# Nanobody mutations against a Rhodovulum AsnC-family transcriptional regulator

Target: MSTCVFVQLRCRPGKTYEVAEEIVLRELHSELYSTSGEFDLLLKLYIPKDEDIGKFINDRLLDVPGIERSLTTLTFNAF

Starting nanobody: QVQLQESGGGLVQAGGSLRLSCAASGTVSFLAATGWYRQAPGKERELVAGILSNGRTEYADSVKSRFTISRDNAKNTVYLQMNSLKPEDTAVYYCAALVFGHILYKYWGQGTQVTVSS

Co-folded model of the target and the binder:
């Protein structure tokens, strides 16, 4: 069982594609998009229910070089 | 479309070395990162080493200092030099290549068996 989580990433200038490559290599994502606005990437991922969401993101995602900040959005139900 | 062909696997004694190759063909103009992955029986696939489009490399902790990933852009080939092999390195090794297009596409090779005997 997994929890669906969305993460928006702001990347260091010029590093967005390198961050995207790393996320894809690490197989962290279900979906990954570049976006306009305040953030550069929108990431959809599934976190096992028996794992701490904050620790998972901090240890596995935010370890990627080039990320300046992130915003995590938890989900409750899919329709 | 990109096709990947792994080669270089085989049977080797512990402490030995192997060099894996991942040759890309097809629409290779926008090759980005390439990664080597492995999967042992009963285990999940894991990233072993990656090389990004900018040349930066990354390694799993279990293979640091023993394995080296490198790229020959003229041949569109990525190599994995595996030294000081251990029985726990026994797995099917897969390469995957990322390609920039409408999205960041990921293509997989068919895999090559590496068996390290004690």

The site comprised the target's helical residues Y17, E18, E21, E22, V24, L25 and R26, plus loop residues E27 and P65. It was mostly acidic, with a hydrophobic patch at V24 and L25. All structures were computed, and every verdict on binding came from a prediction about the interface, not an experiment.

Numbering is sequential along each chain, with no antibody scheme. All mutations were in the nanobody, and each mutant was compared with the template, the best design up to that point.

## CDR2 and its neighbours along the target helix

E58Q, in CDR2, left predicted binding about the same. E58 had formed a salt bridge with target R26 while lying close to the like-charged target E22. Glutamine gave up both and hydrogen-bonded to E22, so the gain and loss may have cancelled.

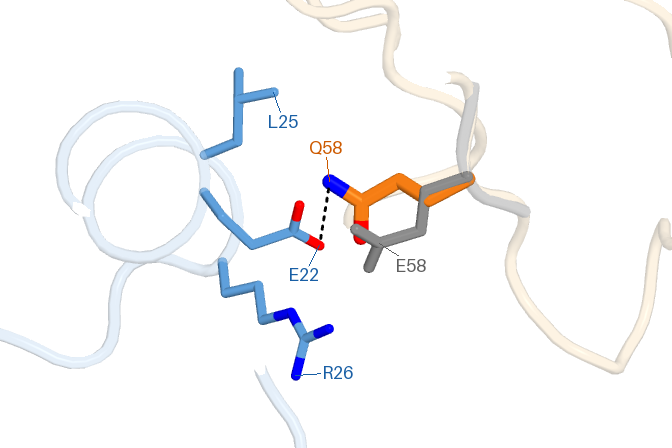
E58Q near target E22, L25 and R26, with the old side chain gray, the new one orange and target residues blue. Dashes in these pictures mark polar contacts in a single prediction; the description keeps to bonds found in a majority of the models.

G35R, in CDR1, was predicted to diminish binding sharply. The glycine had only grazed target L25, and with arginine no reliable complex emerged. There was probably no room for a long, charged side chain.

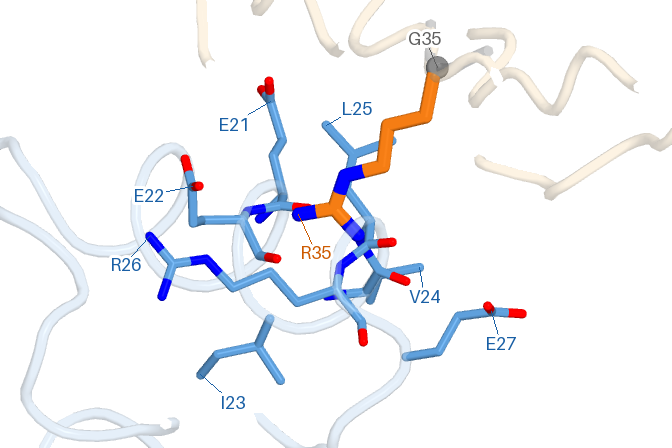
G35R overlaid on the template's pose, with target residues E21 to E27.

With L52N in CDR2, the modelled interaction got weaker. Leucine had lightly touched target E18, E21, E22 and L25, whereas asparagine brushed only E21 and E22. Nanobody R56 also ended up near the like-charged target R26. The leucine apparently filled useful space.

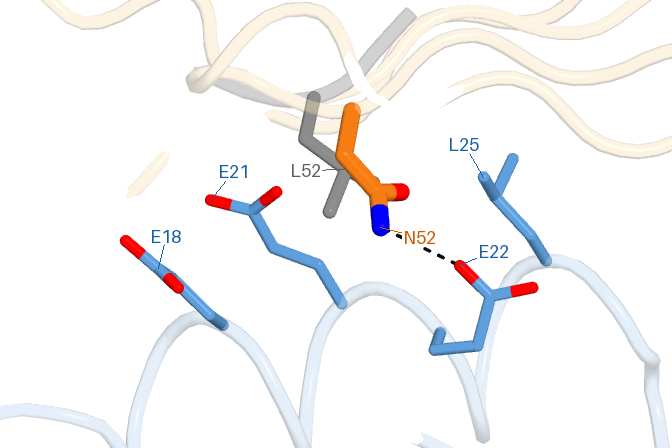
L52N beside target E18, E21, E22 and L25.

Pairing N54S in CDR2 with L104F in CDR3 made little difference to predicted binding. Serine lost asparagine's hydrogen bond and packing with target E18, while phenylalanine kept leucine's contacts with target A20 and V24 and added E21. Elsewhere in the nanobody, L52 packed against E18 and R56 formed a salt bridge to it, but F100 lost its packing on E21. The template was kept.

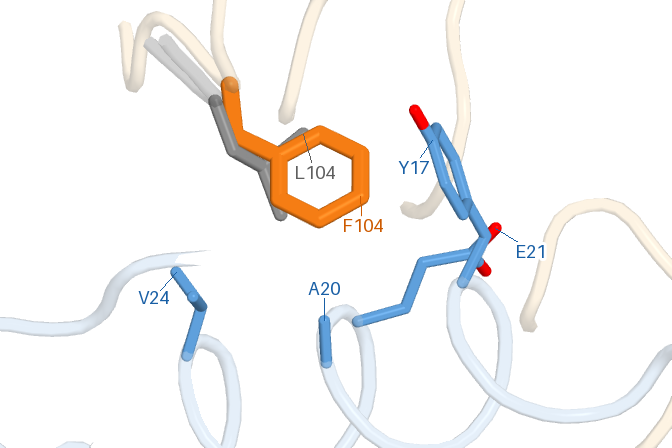
L104F among target Y17, A20, E21 and V24.

L52N together with N54K made the modelled interaction far weaker. These mutations replaced the space-filling leucine and the hydrogen-bond partner of target E18, and no dependable pose remained. L52N alone had cost less, so the lysine probably added to the damage despite the nearby glutamates.

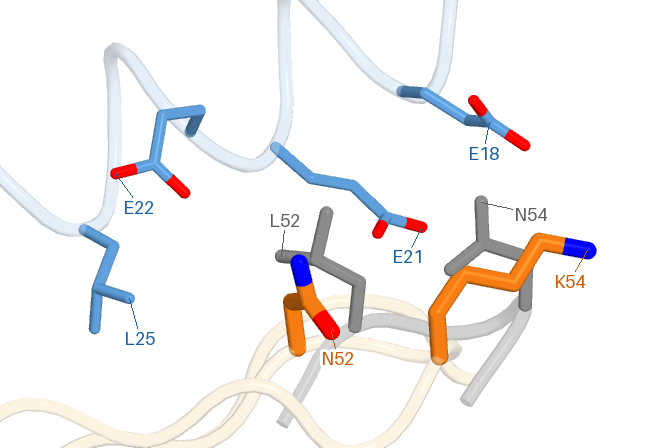
L52N and N54K with target E18, E21, E22 and L25.

A large drop in predicted binding followed A33K, in CDR1, combined with L104K. A33 had rested against target E21 and L25, and L104 against target A20 and V24. The mutant could not be placed confidently. Either lysine might have been responsible, since each put a charge into a largely nonpolar contact.

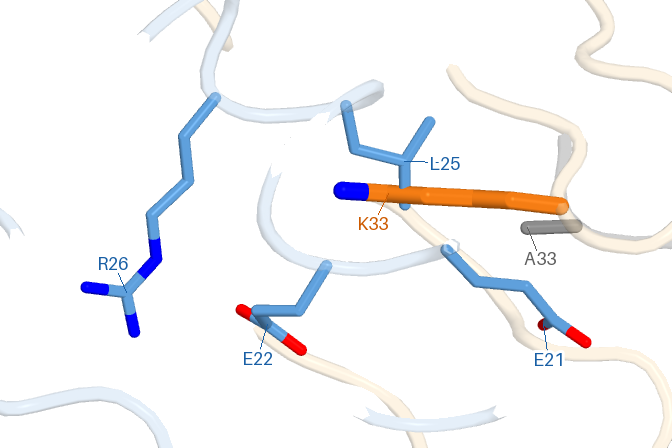
A33K overlaid on the template's pose, near target E21, E22, L25 and R26.

L52G was predicted to diminish binding. Of leucine's light contacts, only the one with target E21 remained. Nanobody R56 also lost its salt bridge to target E22, while A32 and L104 stopped packing on target E21 and A20, respectively. As with asparagine, this suggested that leucine helped seat the surrounding interface.

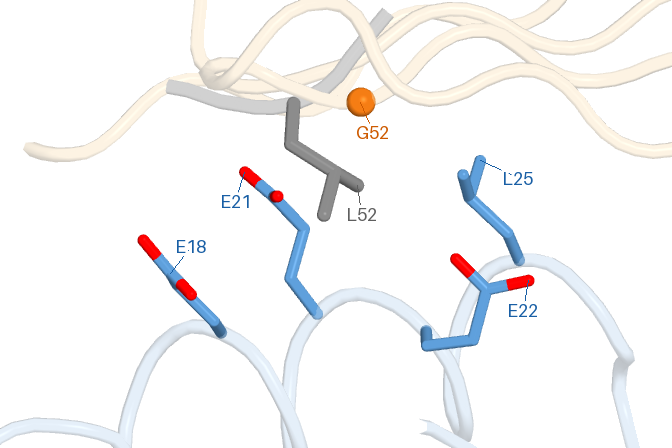
L52G facing target E18, E21, E22 and L25.

The modelled interaction became much weaker with S53K, in CDR2. Serine had hydrogen-bonded to target E21 through both backbone and side chain, and the lysine mutant had no convincing pose. A complementary charge apparently could not replace that short-range geometry.

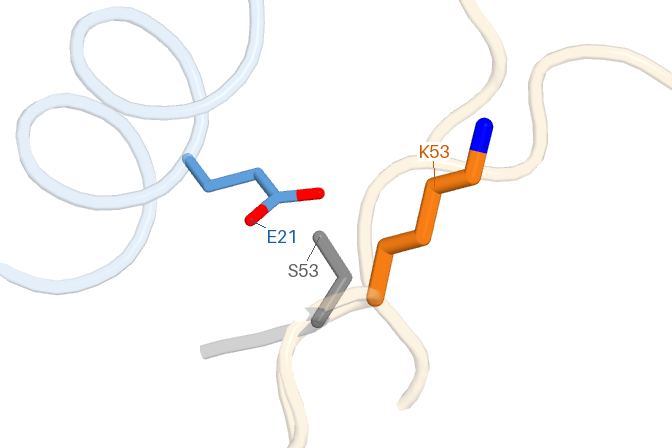
S53K next to target E21.

G50K, also in CDR2, was predicted to diminish binding greatly. Like G35, this glycine had just skimmed target L25, and again the docking became unreliable. Light contact at a glycine may mean the target already sits too close to admit a long side chain.

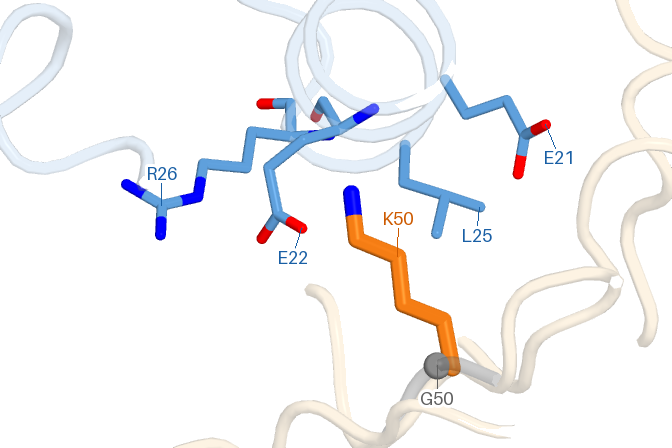
G50K overlaid on the template's pose, with target E21, E22, L25 and R26.

E58I was predicted to boost binding. Isoleucine exchanged the salt bridge to target R26 and the repulsion from target E22 for packing against both, presumably along their nonpolar stems. Glutamine had removed the charge without benefit, so packing was the likelier explanation. Nanobody L47 and L104 lost their packing on target L25 and A20, respectively, but this mutant became the template.

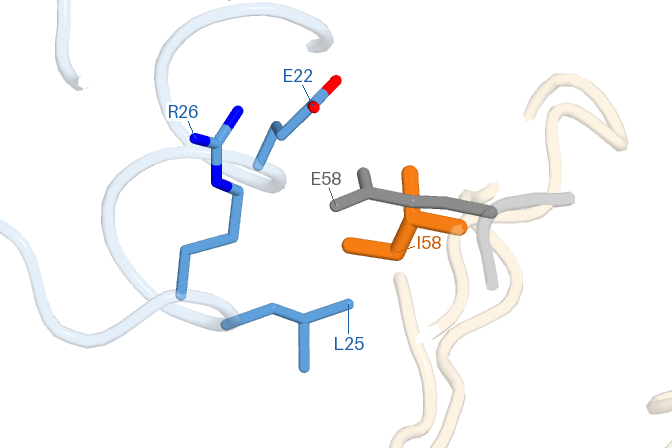
E58I beside target E22, L25 and R26.

## The loops around target E21, V24 and L25

On the E58I template, A33Y made the modelled interaction much weaker. Alanine had fitted against target E21 and L25, whereas tyrosine yielded no trustworthy pose, probably because its ring was too bulky.

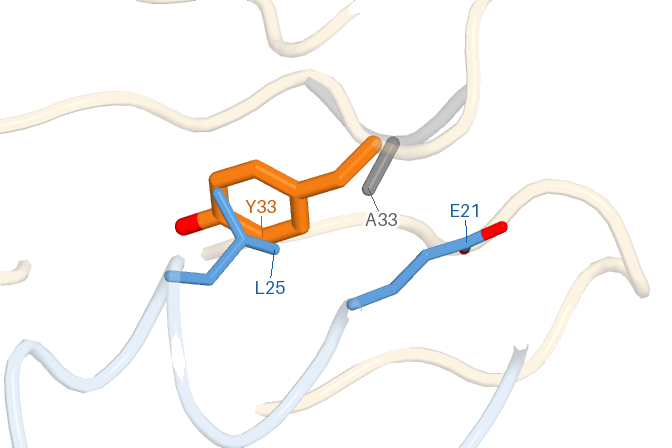
A33Y overlaid on the template's pose, against target E21 and L25.

Combining A33Y with R56M, in CDR2, also brought a steep fall in predicted binding. Arginine had formed a salt bridge with target E22 and packed on target P65, and methionine cannot form such a bridge. However, A33Y alone had already left the pose uncertain, so the effect of R56M could not be judged.

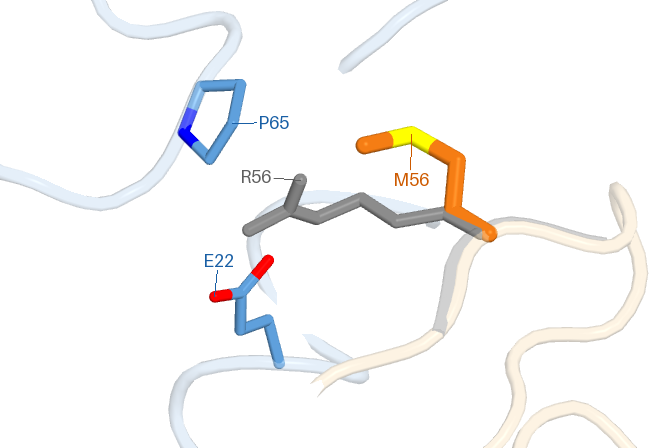
R56M overlaid on the template's pose, near target E22 and P65.

L104V left the modelled interaction essentially unchanged. Leucine had packed on target V24, while the shorter valine made no consistent contact, and nanobody A32 lost its packing on target E21. Those contacts seemed dispensable, but the template kept its leucine.

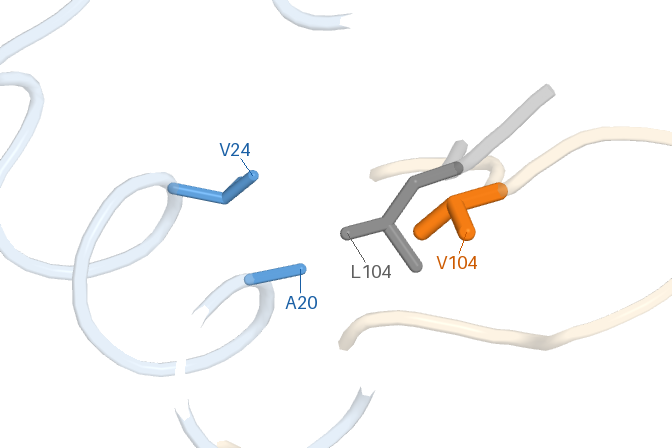
L104V opposite target A20 and V24.

Predicted binding fell sharply with A33F. Replacing the methyl group that lay against target E21 and L25 again left no credible complex. Phenylalanine lacks both tyrosine's hydroxyl and lysine's charge, which pointed to size as the shared problem.

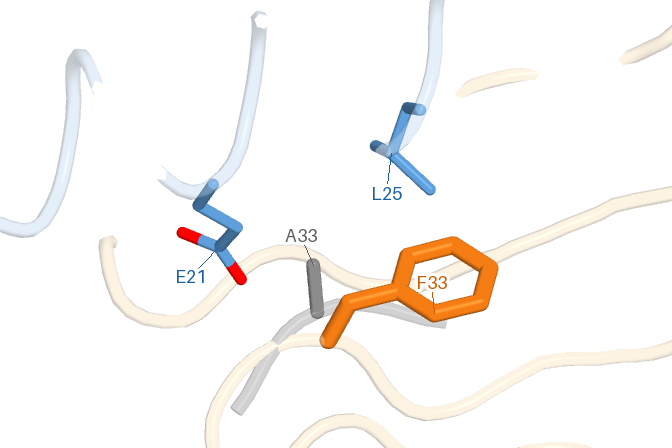
A33F at target E21 and L25.

S53T had no clear effect on predicted binding and was not carried forward. Threonine preserved serine's backbone and side-chain hydrogen bonds to target E21, although nanobody A32 no longer packed there. Unlike lysine, it kept a hydroxyl close to the backbone, which was probably what mattered.

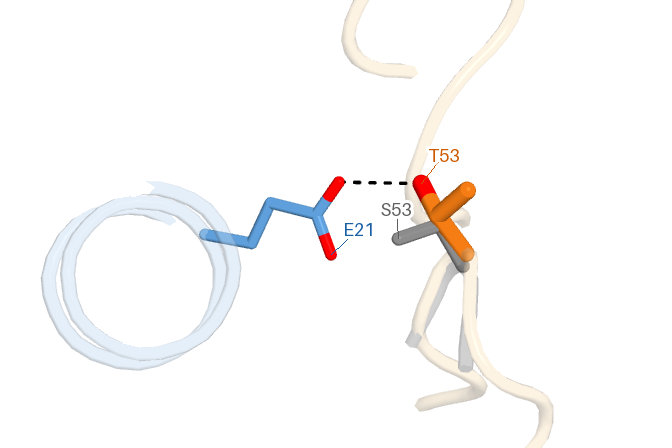
S53T beside target E21.

With A32N in CDR1 plus N54S, the modelled interaction got stronger, and this mutant became the template. N32 only brushed target E21, where alanine had packed. S54 kept the hydrogen bond to target E18 but not the packing, while nanobody L52 gained packing on E18 and R56 gained a salt bridge to it.

Those gains had also appeared with N54S and L104F, hinting that the smaller serine let its neighbours approach E18. That earlier pair had brought no predicted benefit, however, and neither A32N nor N54S was tried alone, so neither could take the credit.

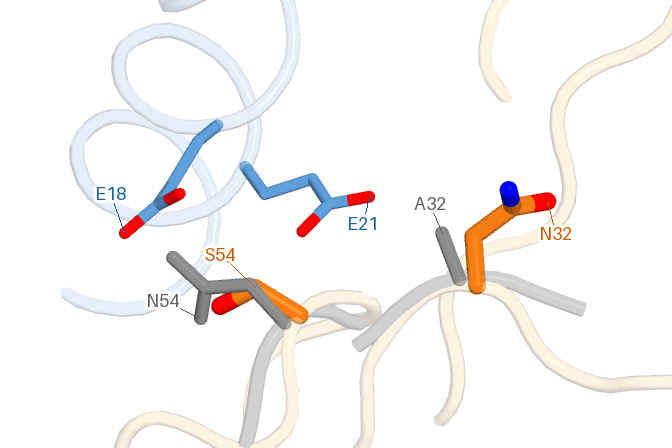
N54S and A32N with target E18 and E21.

T34H, in CDR1, was predicted to leave binding much as it was, so the template stayed. Histidine, like threonine, made only glancing contact with target L25, although nanobody I58 gained packing there. The side chain at 34 probably pointed away from the interface.

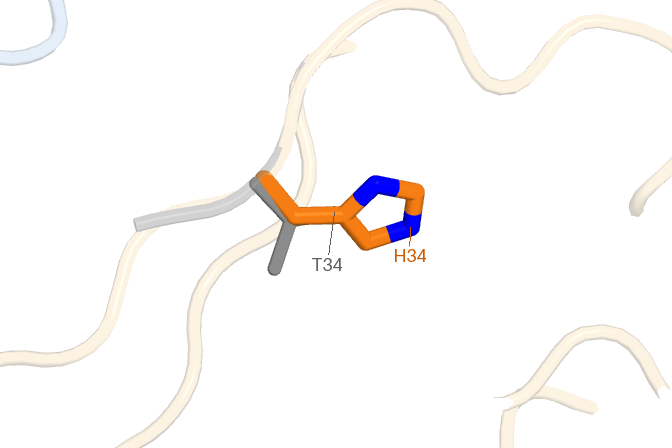
T34H, with no target residue close enough to be drawn.

## The whole interface

The best design carried A32N, N54S and E58I. It was predicted to bind better than the starting nanobody, with moderate confidence in the modelled interface.

Final nanobody: QVQLQESGGGLVQAGGSLRLSCAASGTVSFLNATGWYRQAPGKERELVAGILSSGRTIYADSVKSRFTISRDNAKNTVYLQMNSLKPEDTAVYYCAALVFGHILYKYWGQGTQVTVSS

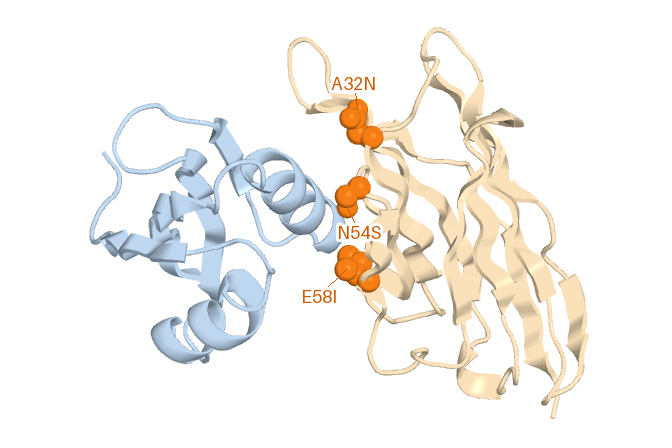
The final complex, with the target pale blue, the nanobody pale orange and the side chains that differ from the start as orange spheres.

The predictions favored a close fit along the target helix, with CDR2 supplying much of the contact. They preferred isoleucine at nanobody position 58, against target E22 and R26, and leucine at 52, against target E18, E21 and E22. Position 53 suited serine or threonine for hydrogen bonding to target E21. S54, adopted together with N32, hydrogen-bonded to target E18, while R56 formed salt bridges with E18 and E22.

Other nanobody contacts persisted but were never tested by mutation. L98 covered target E21, V24 and L25, F100 lay on target Y17 and E21, and L47 packed on target R26. Y37 hydrogen-bonded to the backbone of target L25, and R45 and K106 paired with target E27.

The predictions also favored keeping nanobody A33, G35 and G50 small, while tolerating histidine at 34 and valine at 104. The changes to avoid were aromatic rings at 33, asparagine or glycine at 52, and long basic side chains in tight spaces. Acidic as the site was, every mutant that introduced lysine or arginine was predicted to bind far more weakly.